The target is the bacterial recombination-associated protein RdgC.

Target sequence: MTKLLKGTITRTIFKPDKNPKNISDIRESLERFAFKKIDPMDIRDESTGWVDAIMSFDSKNYSSLMHDRFMIFALRTDKFSFSASQIRPHLEEAEHVFKIENNLDYIAAQQRKEIKEQVIKKLKMNSIPKVTITEVAWDMESNLVHLFSQSSQVVVRFTDIFEKTFEVNLETIELYDSMKQIKGTGRIEPVFGKIWSVQ

Starting nanobody, numbered sequentially along the chain: DVQLQESGGGLVQAGGSLRLSCAASGSDIGSLGVGWWRQAPGKEREFVARIFLVGIIILADSVKGRFTISIDSAENTLALQMNRLKPEDTAVYYCFARRGQEYWGQGTQVTVSS

In silico complex, binder last:
Amino acid sequence: MTKLLKGTITRTIFKPDKNPKNISDIRESLERFAFKKIDPMDIRDESTGWVDAIMSFDSKNYSSLMHDRFMIFALRTDKFSFSASQIRPHLEEAEHVFKIENNLDYIAAQQRKEIKEQVIKKLKMNSIPKVTITEVAWDMESNLVHLFSQSSQVVVRFTDIFEKTFEVNLETIELYDSMKQIKGTGRIEPVFGKIWSVQ
Amino acid sequence: DVQLQESGGGLVQAGGSLRLSCAASGSDIGSLGVGWWRQAPGKEREFVARIFLVGIIILADSVKGRFTISIDSAENTLALQMNRLKPEDTAVYYCFARRGQEYWGQGTQVTVSS
Repeated sequence: MTKLLKGTITRTIFKPDKNPKNISDIRESLERFAFKKIDPMDIRDESTGWVDAIMSFDSKNYSSLMHDRFMIFALRTDKFSFSASQIRPHLEEAEHVFKIENNLDYIAAQQRKEIKEQVIKKLKMNSIPKVTITEVAWDMESNLVHLFSQSSQVVVRFTDIFEKTFEVNLETIELYDSMKQIKGTGRIEPVFGKIWSVQ
Repeated sequence: DVQLQESGGGLVQAGGSLRLSCAASGSDIGSLGVGWWRQAPGKEREFVARIFLVGIIILADSVKGRFTISIDSAENTLALQMNRLKPEDTAVYYCFARRGQEYWGQGTQVTVSS
């Protein structure tokens, strides 16, 4: 057994409570919840949605979606995050300018909040968000969904959007149980090329 | 943190073969989604080959039947065997890995003379 199939530390396995839909319906569902880039002027600092697993900028075509019995796609999250050390110098400058322009000795709490919001918008306009892409492989024969992450934040984001996208509930499967299910439907084939049940 | 280093590029005549290698450090290569991309002068970077963690191999249509992708777990390396090379295969070839974030090598030049 190759290390690729032993990704127990790098994957989480789910069982949806419904059988998979046809390929056309799955593609349409992915497109409904497709990834959209963050508008820097938006108050949101995070966006999550589906993309092609190979072309991470593609959220429409999914030309590499079906391979043998697997549906392969990815979850993309873009996130802006600024440390206190990134914000503080710009905030200090903006507060100083505001005091001078308005002939003030101090800044009220509401005004300080508004100034900080403007500083963050400026930082967004001059920054590139962090991009995280997590691959998904949905075995259409066993109806097992492999998410290639064990990060709790990724699992939560994935579960929420997957259940909404496909109108299902996910149950997390322990590795022992998933291997038992695979053996019960056929043999595990060596990797590279295909994974299929022996008929 | 994952670091990738390519080797094996060079000049070859059309019809010839080359084998590219990519050494991974900072992680077990078997725990990464790995592959190869290439970029020809004046063109966008294009997909060549990928190994997904479920063991599925996907190759671009332009290289199917000519290129083979493999992992050597003992050496912690990814390889691309390129056979029956064509002038159109001339490009800088980049090793690629993904585990949430994406990691890229510096690239290795492959030049196929007609």

All structures and binding outcomes here were predicted by computation, and none was measured in an experiment.

The first step combined G30S in CDR1 with F52Y in CDR2, and computed binding went down. Position 30 made no lasting contact either way. F52 had rested against target A53, I54, I72 and E135, whereas Y52, in a shifted pose, lay against target E135 and F148. The added hydroxyl may have suited that largely hydrophobic patch poorly, though it was not tested alone. The starting design remained the template.

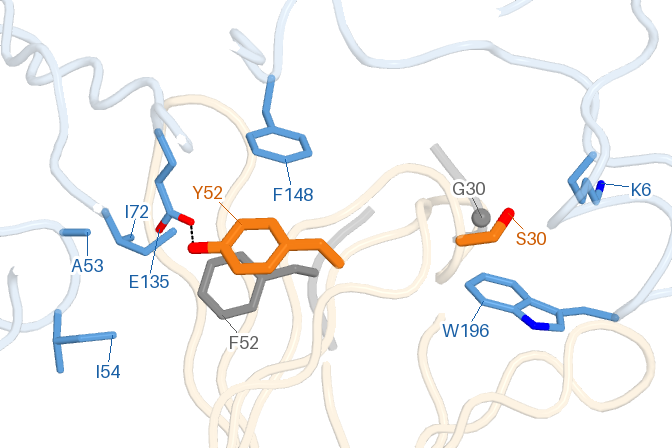
F52Y and G30S near target A53, I54, I72, E135 and F148, with old side chains gray, new ones orange and target residues blue. In every panel, a dashed line is a polar contact in that particular model; only those that persist from model to model count as bonds in the text.

G30R with V54L ranked about level with the template and was not kept. The pose moved, and R30 reached target G7. In CDR2, L54 retained valine's contacts with target F70 and F148 but exchanged A137 for H146 and I188. This surface seemed able to accommodate a larger aliphatic group, with no evident benefit.

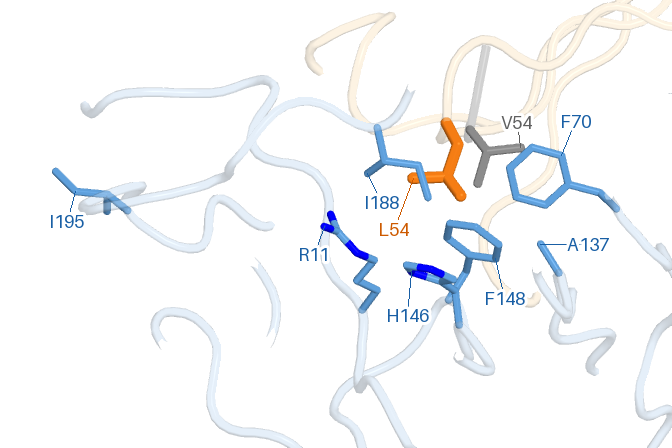
V54L with target F70, A137, H146, F148 and I188.

R98K, in CDR3, was strongly disfavored by the calculation. R98 had hydrogen-bonded to the backbone of target A53, packed against I133 and E135, and formed a salt bridge with E135. With lysine, no reliable complex emerged. Since both residues are positive, arginine's longer reach and flat, hydrogen-bonding guanidinium group probably mattered more than charge alone.

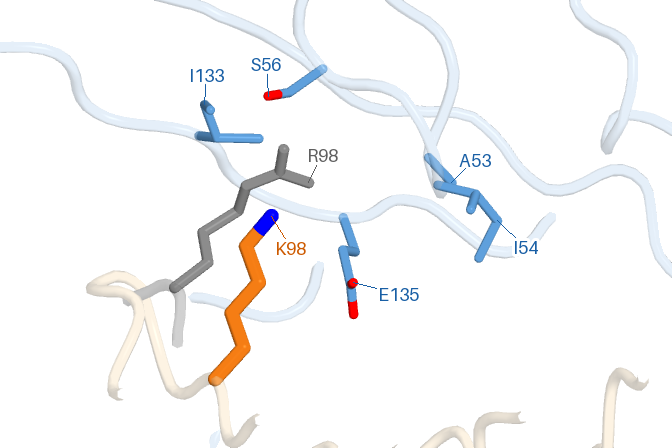
R98K with target A53, I133 and E135.

S31N together with I58Y outperformed the template in silico and replaced it. In CDR1, S31 had grazed target T10, and N31 brushed the stretch from G7 to T10. In CDR2, Y58 met target I54 and H67, as isoleucine had. The pose shifted, and binder I56 lost touch with target I72. An aromatic ring may have covered its partners better, but the contacts did not show which mutation was responsible.

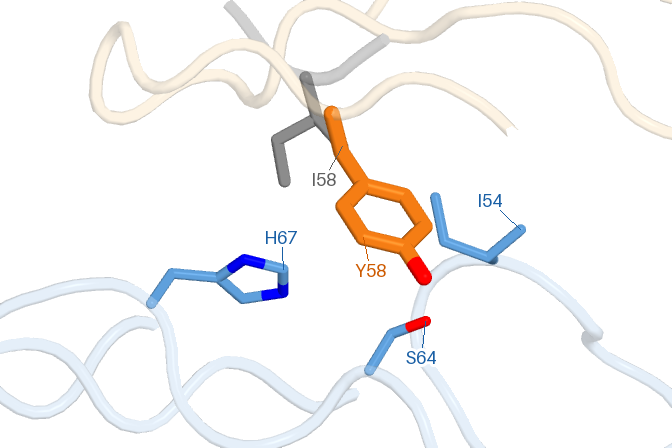
I58Y with target I54, S64 and H67.

Computed binding fell sharply with V54E and I56P, both in CDR2. V54 had sat against target F70, A137 and F148, and I56 against target H67 and F70. The variant could not be placed with confidence. A carboxylate among hydrophobic groups and a proline constraining the loop were both plausible causes.

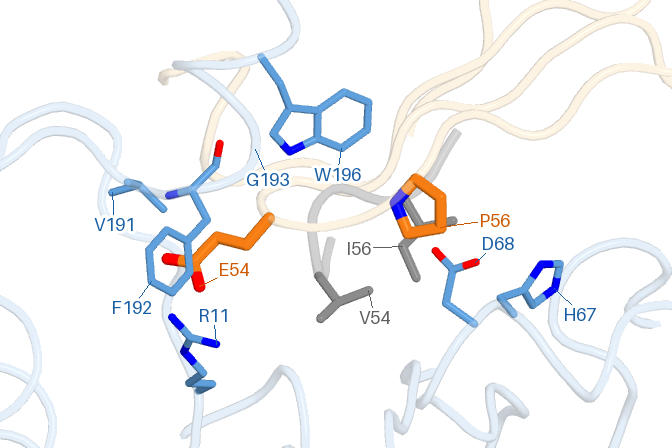
V54E and I56P overlaid on the template's pose, near target R11, H67, D68 and F192.

G55R in CDR2, paired with R98K, ranked far worse and gave no dependable pose. G55 had made no persistent contact, while R98 had linked target A53, I133 and E135. Because R98K had been so costly by itself, little could be learned about position 55.

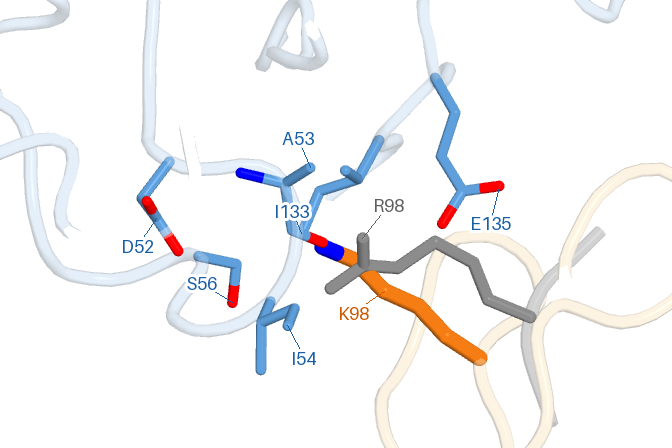
R98K with target A53, I54, I133 and E135.

The calculation favored G100S, in CDR3, which entered the template. Serine preserved glycine's backbone-to-backbone hydrogen bond with target I133, a residue in a strand. As the pose adjusted, new hydrogen bonds appeared elsewhere: from the binder's V54 backbone to target E135, from binder R99 to the target T10 backbone, and from binder E102 to target S56. Serine is less flexible than glycine, so it may have steadied the loop in a useful shape.

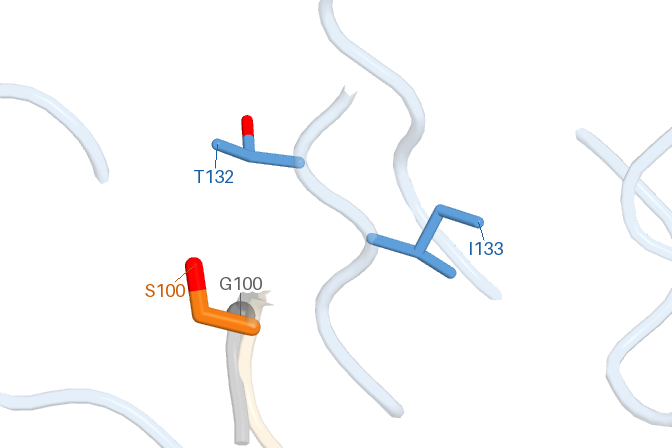
G100S with target T132 and I133.

F52I was expected to hurt binding severely. The phenyl ring had nestled among target I54, H67, I72 and E135, and the isoleucine variant had no convincing placement. Hydrophobicity alone was apparently insufficient at a site that seemed to need a broad, flat side chain.

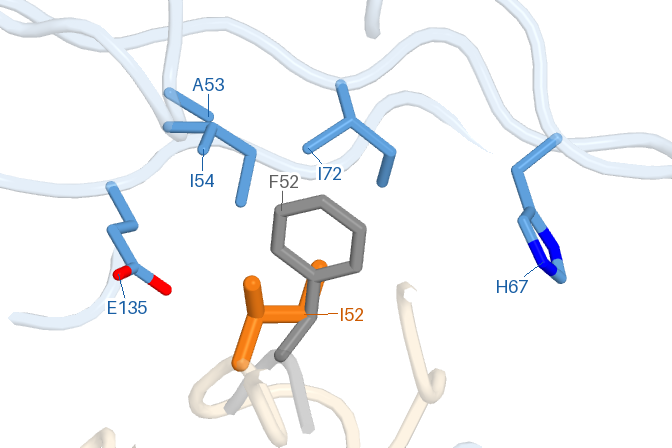
F52I with target A53, I54, H67, I72 and E135.

L53V, in CDR2, underperformed by a wide margin in silico. Leucine had touched target I9, E135 and F148, with a backbone hydrogen bond to E135. Valine kept I9 and F148 but lost E135. In the altered pose, binder W37 and R50 left target I54, and binder F52 left H67. New contacts from binder N31, F52 and I56 did not compensate. A side chain that branches close to the backbone may have disturbed the seating of the loop.

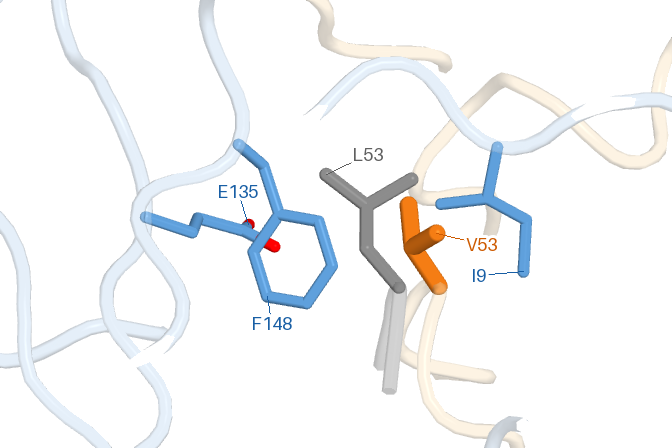
L53V with target I9, E135 and F148.

L53I with Y58H also ranked much worse. I53 kept its interactions with target E135 and F148 and added a backbone hydrogen bond to R187, but lost I9. H58 touched target I54 and H67, where tyrosine in this template had touched S64 and H67. The hydrogen bonds from binder V54 to target E135 and from binder R99 to target T10 disappeared. Isoleucine branches where valine does, which fitted the same explanation, although Y58H could have contributed.

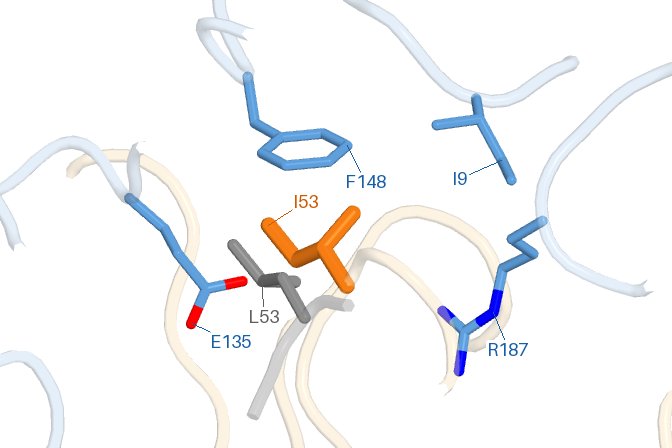
L53I with target I9, E135, F148 and R187.

N31H with R99N left computed binding essentially unchanged, and the template stayed. Like asparagine, H31 only skimmed target T8 and I9. In CDR3, N99 gave up arginine's hydrogen bond to the target T10 backbone and lightly touched I133. The pose shifted, and binder V54 lost its bond to target E135. Neither hydrogen bond therefore seemed essential.

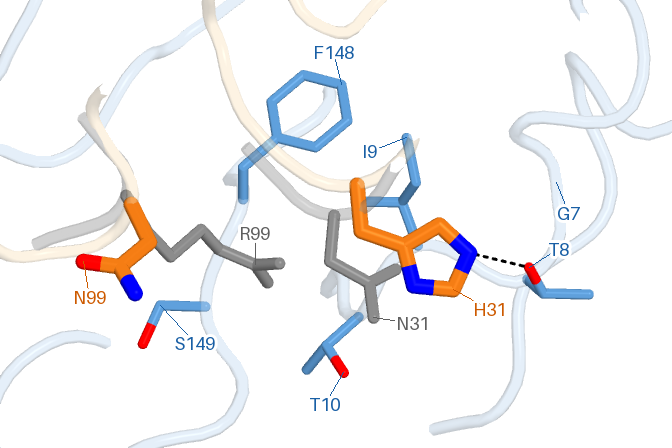
R99N and N31H with target G7, T8, I9 and T10.

G30W combined with S100L was heavily disfavored by the calculation, which found no trustworthy pose. G30 had been just within reach of target I9, and S100 had paired with the backbone of target I133. Either bulky replacement could have crowded a close approach to the target.

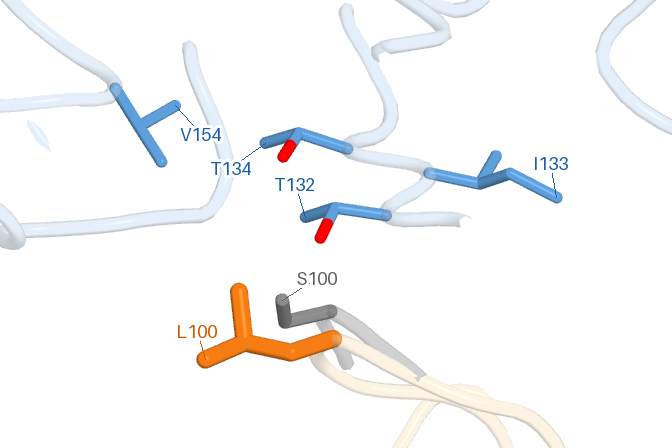
S100L with target T132, I133, T134 and V154.

Computed binding dropped steeply for N31H with R98K, and the complex could not be modelled reliably. N31 had only grazed target T8 and I9, and histidine had been tolerated there alongside R99N, so suspicion fell on lysine. In this template R98 bonded to the target A53 backbone and packed against I133 without a salt bridge to E135, which suggested that its value went beyond that ion pair.

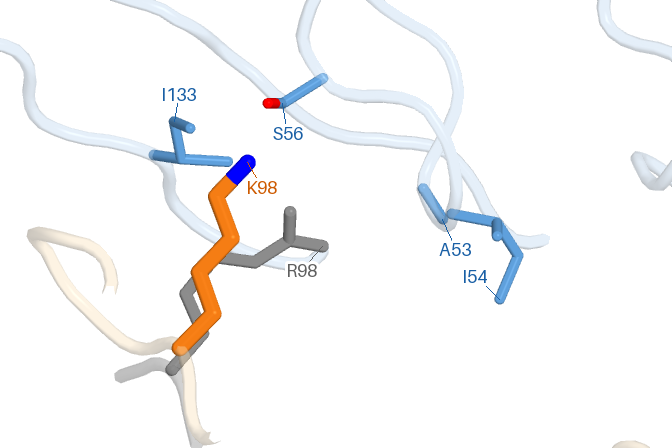
R98K overlaid on the template's pose, with target A53, I54, S56 and I133.

V54R with S100L ranked far below the template, with no credible pose. Arginine put a long, charged chain where valine had fitted against target F70, A137 and F148, while leucine again added bulk beside the backbone pairing with target I133. Either change might have been enough.

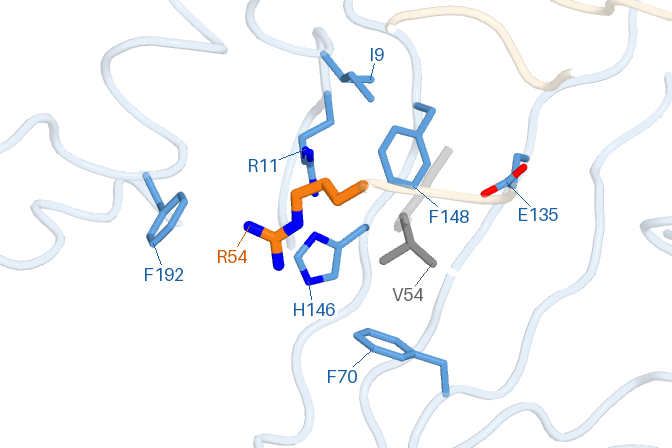
V54R overlaid on the template's pose, near target R11, F70, E135 and F148.

S100N performed about as well as the template in silico and was not carried forward. Asparagine maintained the backbone pairing with target I133, leaned on T132 and hydrogen-bonded to T134. The position evidently had room for a modest polar group, but the extra contacts brought no predicted gain.

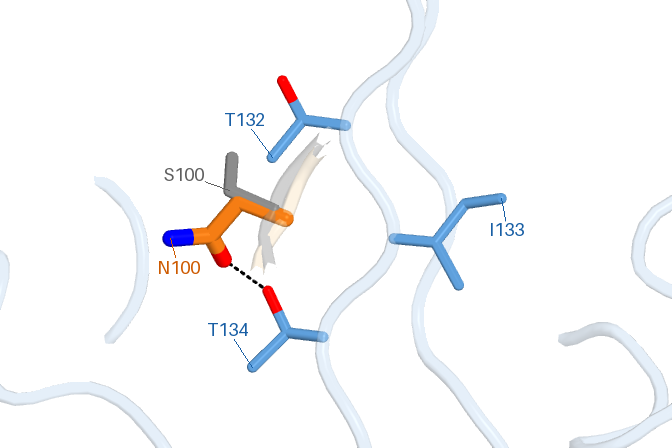
S100N with target T132, I133 and T134.

N31S with R98K was expected to hurt binding greatly. Restoring serine removed the faint contacts with target T8 and I9. K98 still bonded to the target A53 backbone but no longer packed against I133. The pose moved, and the hydrogen bonds from binder V54, R99 and S100 to target E135, T10 and I133 were lost. This suggested that arginine helped hold CDR3 against the target strand.

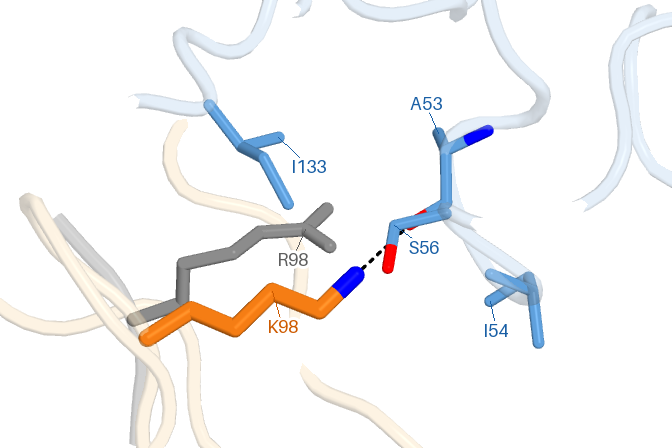
R98K with target A53, I54, S56 and I133.

With R50H, in CDR2, computed binding went up, and the variant became the template. Histidine kept the packing against target I54 but surrendered arginine's hydrogen bond to the A53 backbone and its salt bridge with E135. Meanwhile, binder F52 regained target A53, and binder I56 regained target I72. The compact ring may have let these hydrophobic neighbors settle more closely, outweighing the lost polar interactions.

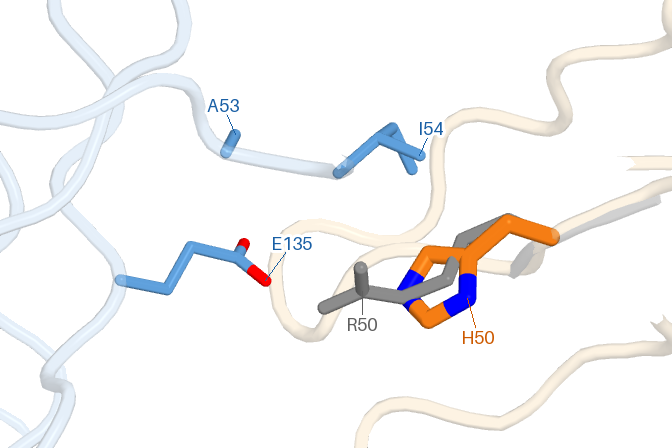
R50H with target A53, I54 and E135.

That design, carrying S31N, R50H, I58Y and G100S, was the best overall. Its predicted binding ranked far better than the start, and its interface was modelled with confidence.

Final sequence: DVQLQESGGGLVQAGGSLRLSCAASGSDIGNLGVGWWRQAPGKEREFVAHIFLVGIIYLADSVKGRFTISIDSAENTLALQMNRLKPEDTAVYYCFARRSQEYWGQGTQVTVSS

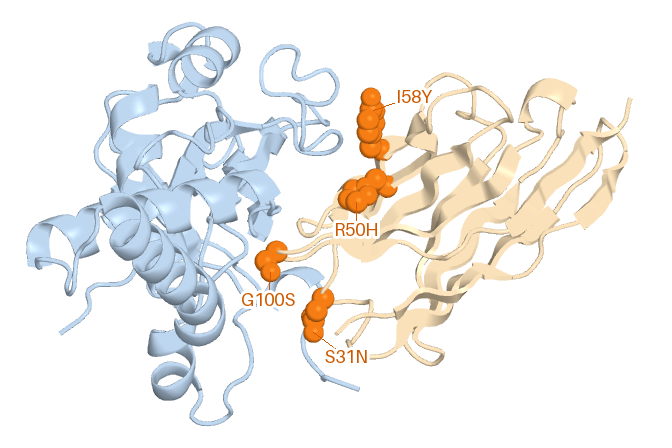
The final complex, with the target pale blue, the binder pale orange and side chains that differ from the start as orange spheres.

Overall, the predictions favored hydrophobic coverage of the target by CDR2 and the framework. Binder W37, F47, H50, F52 and Y58 gathered around target I54, while L53, V54 and I56 covered the surface formed by target I9, F70, I72 and F148. Phenylalanine was preferred at binder position 52, leucine at 53, an aliphatic residue at 54, and histidine over arginine at 50. Tyrosine at 58 and asparagine at 31 were favored as a pair. In CDR3, the predictions called for arginine at 98, between target A53 and I133, and a small polar residue at 100, where the backbone paired with target I133.

The clearest mutations to avoid, by these calculations, were R98K, F52I and L53V. Tyrosine at 52, isoleucine at 53, charge at 54, proline at 56 and leucine at 100 were also suspect, though each was tested only in combination. Close fit appeared to matter more to predicted binding than additional hydrogen bonds or salt bridges.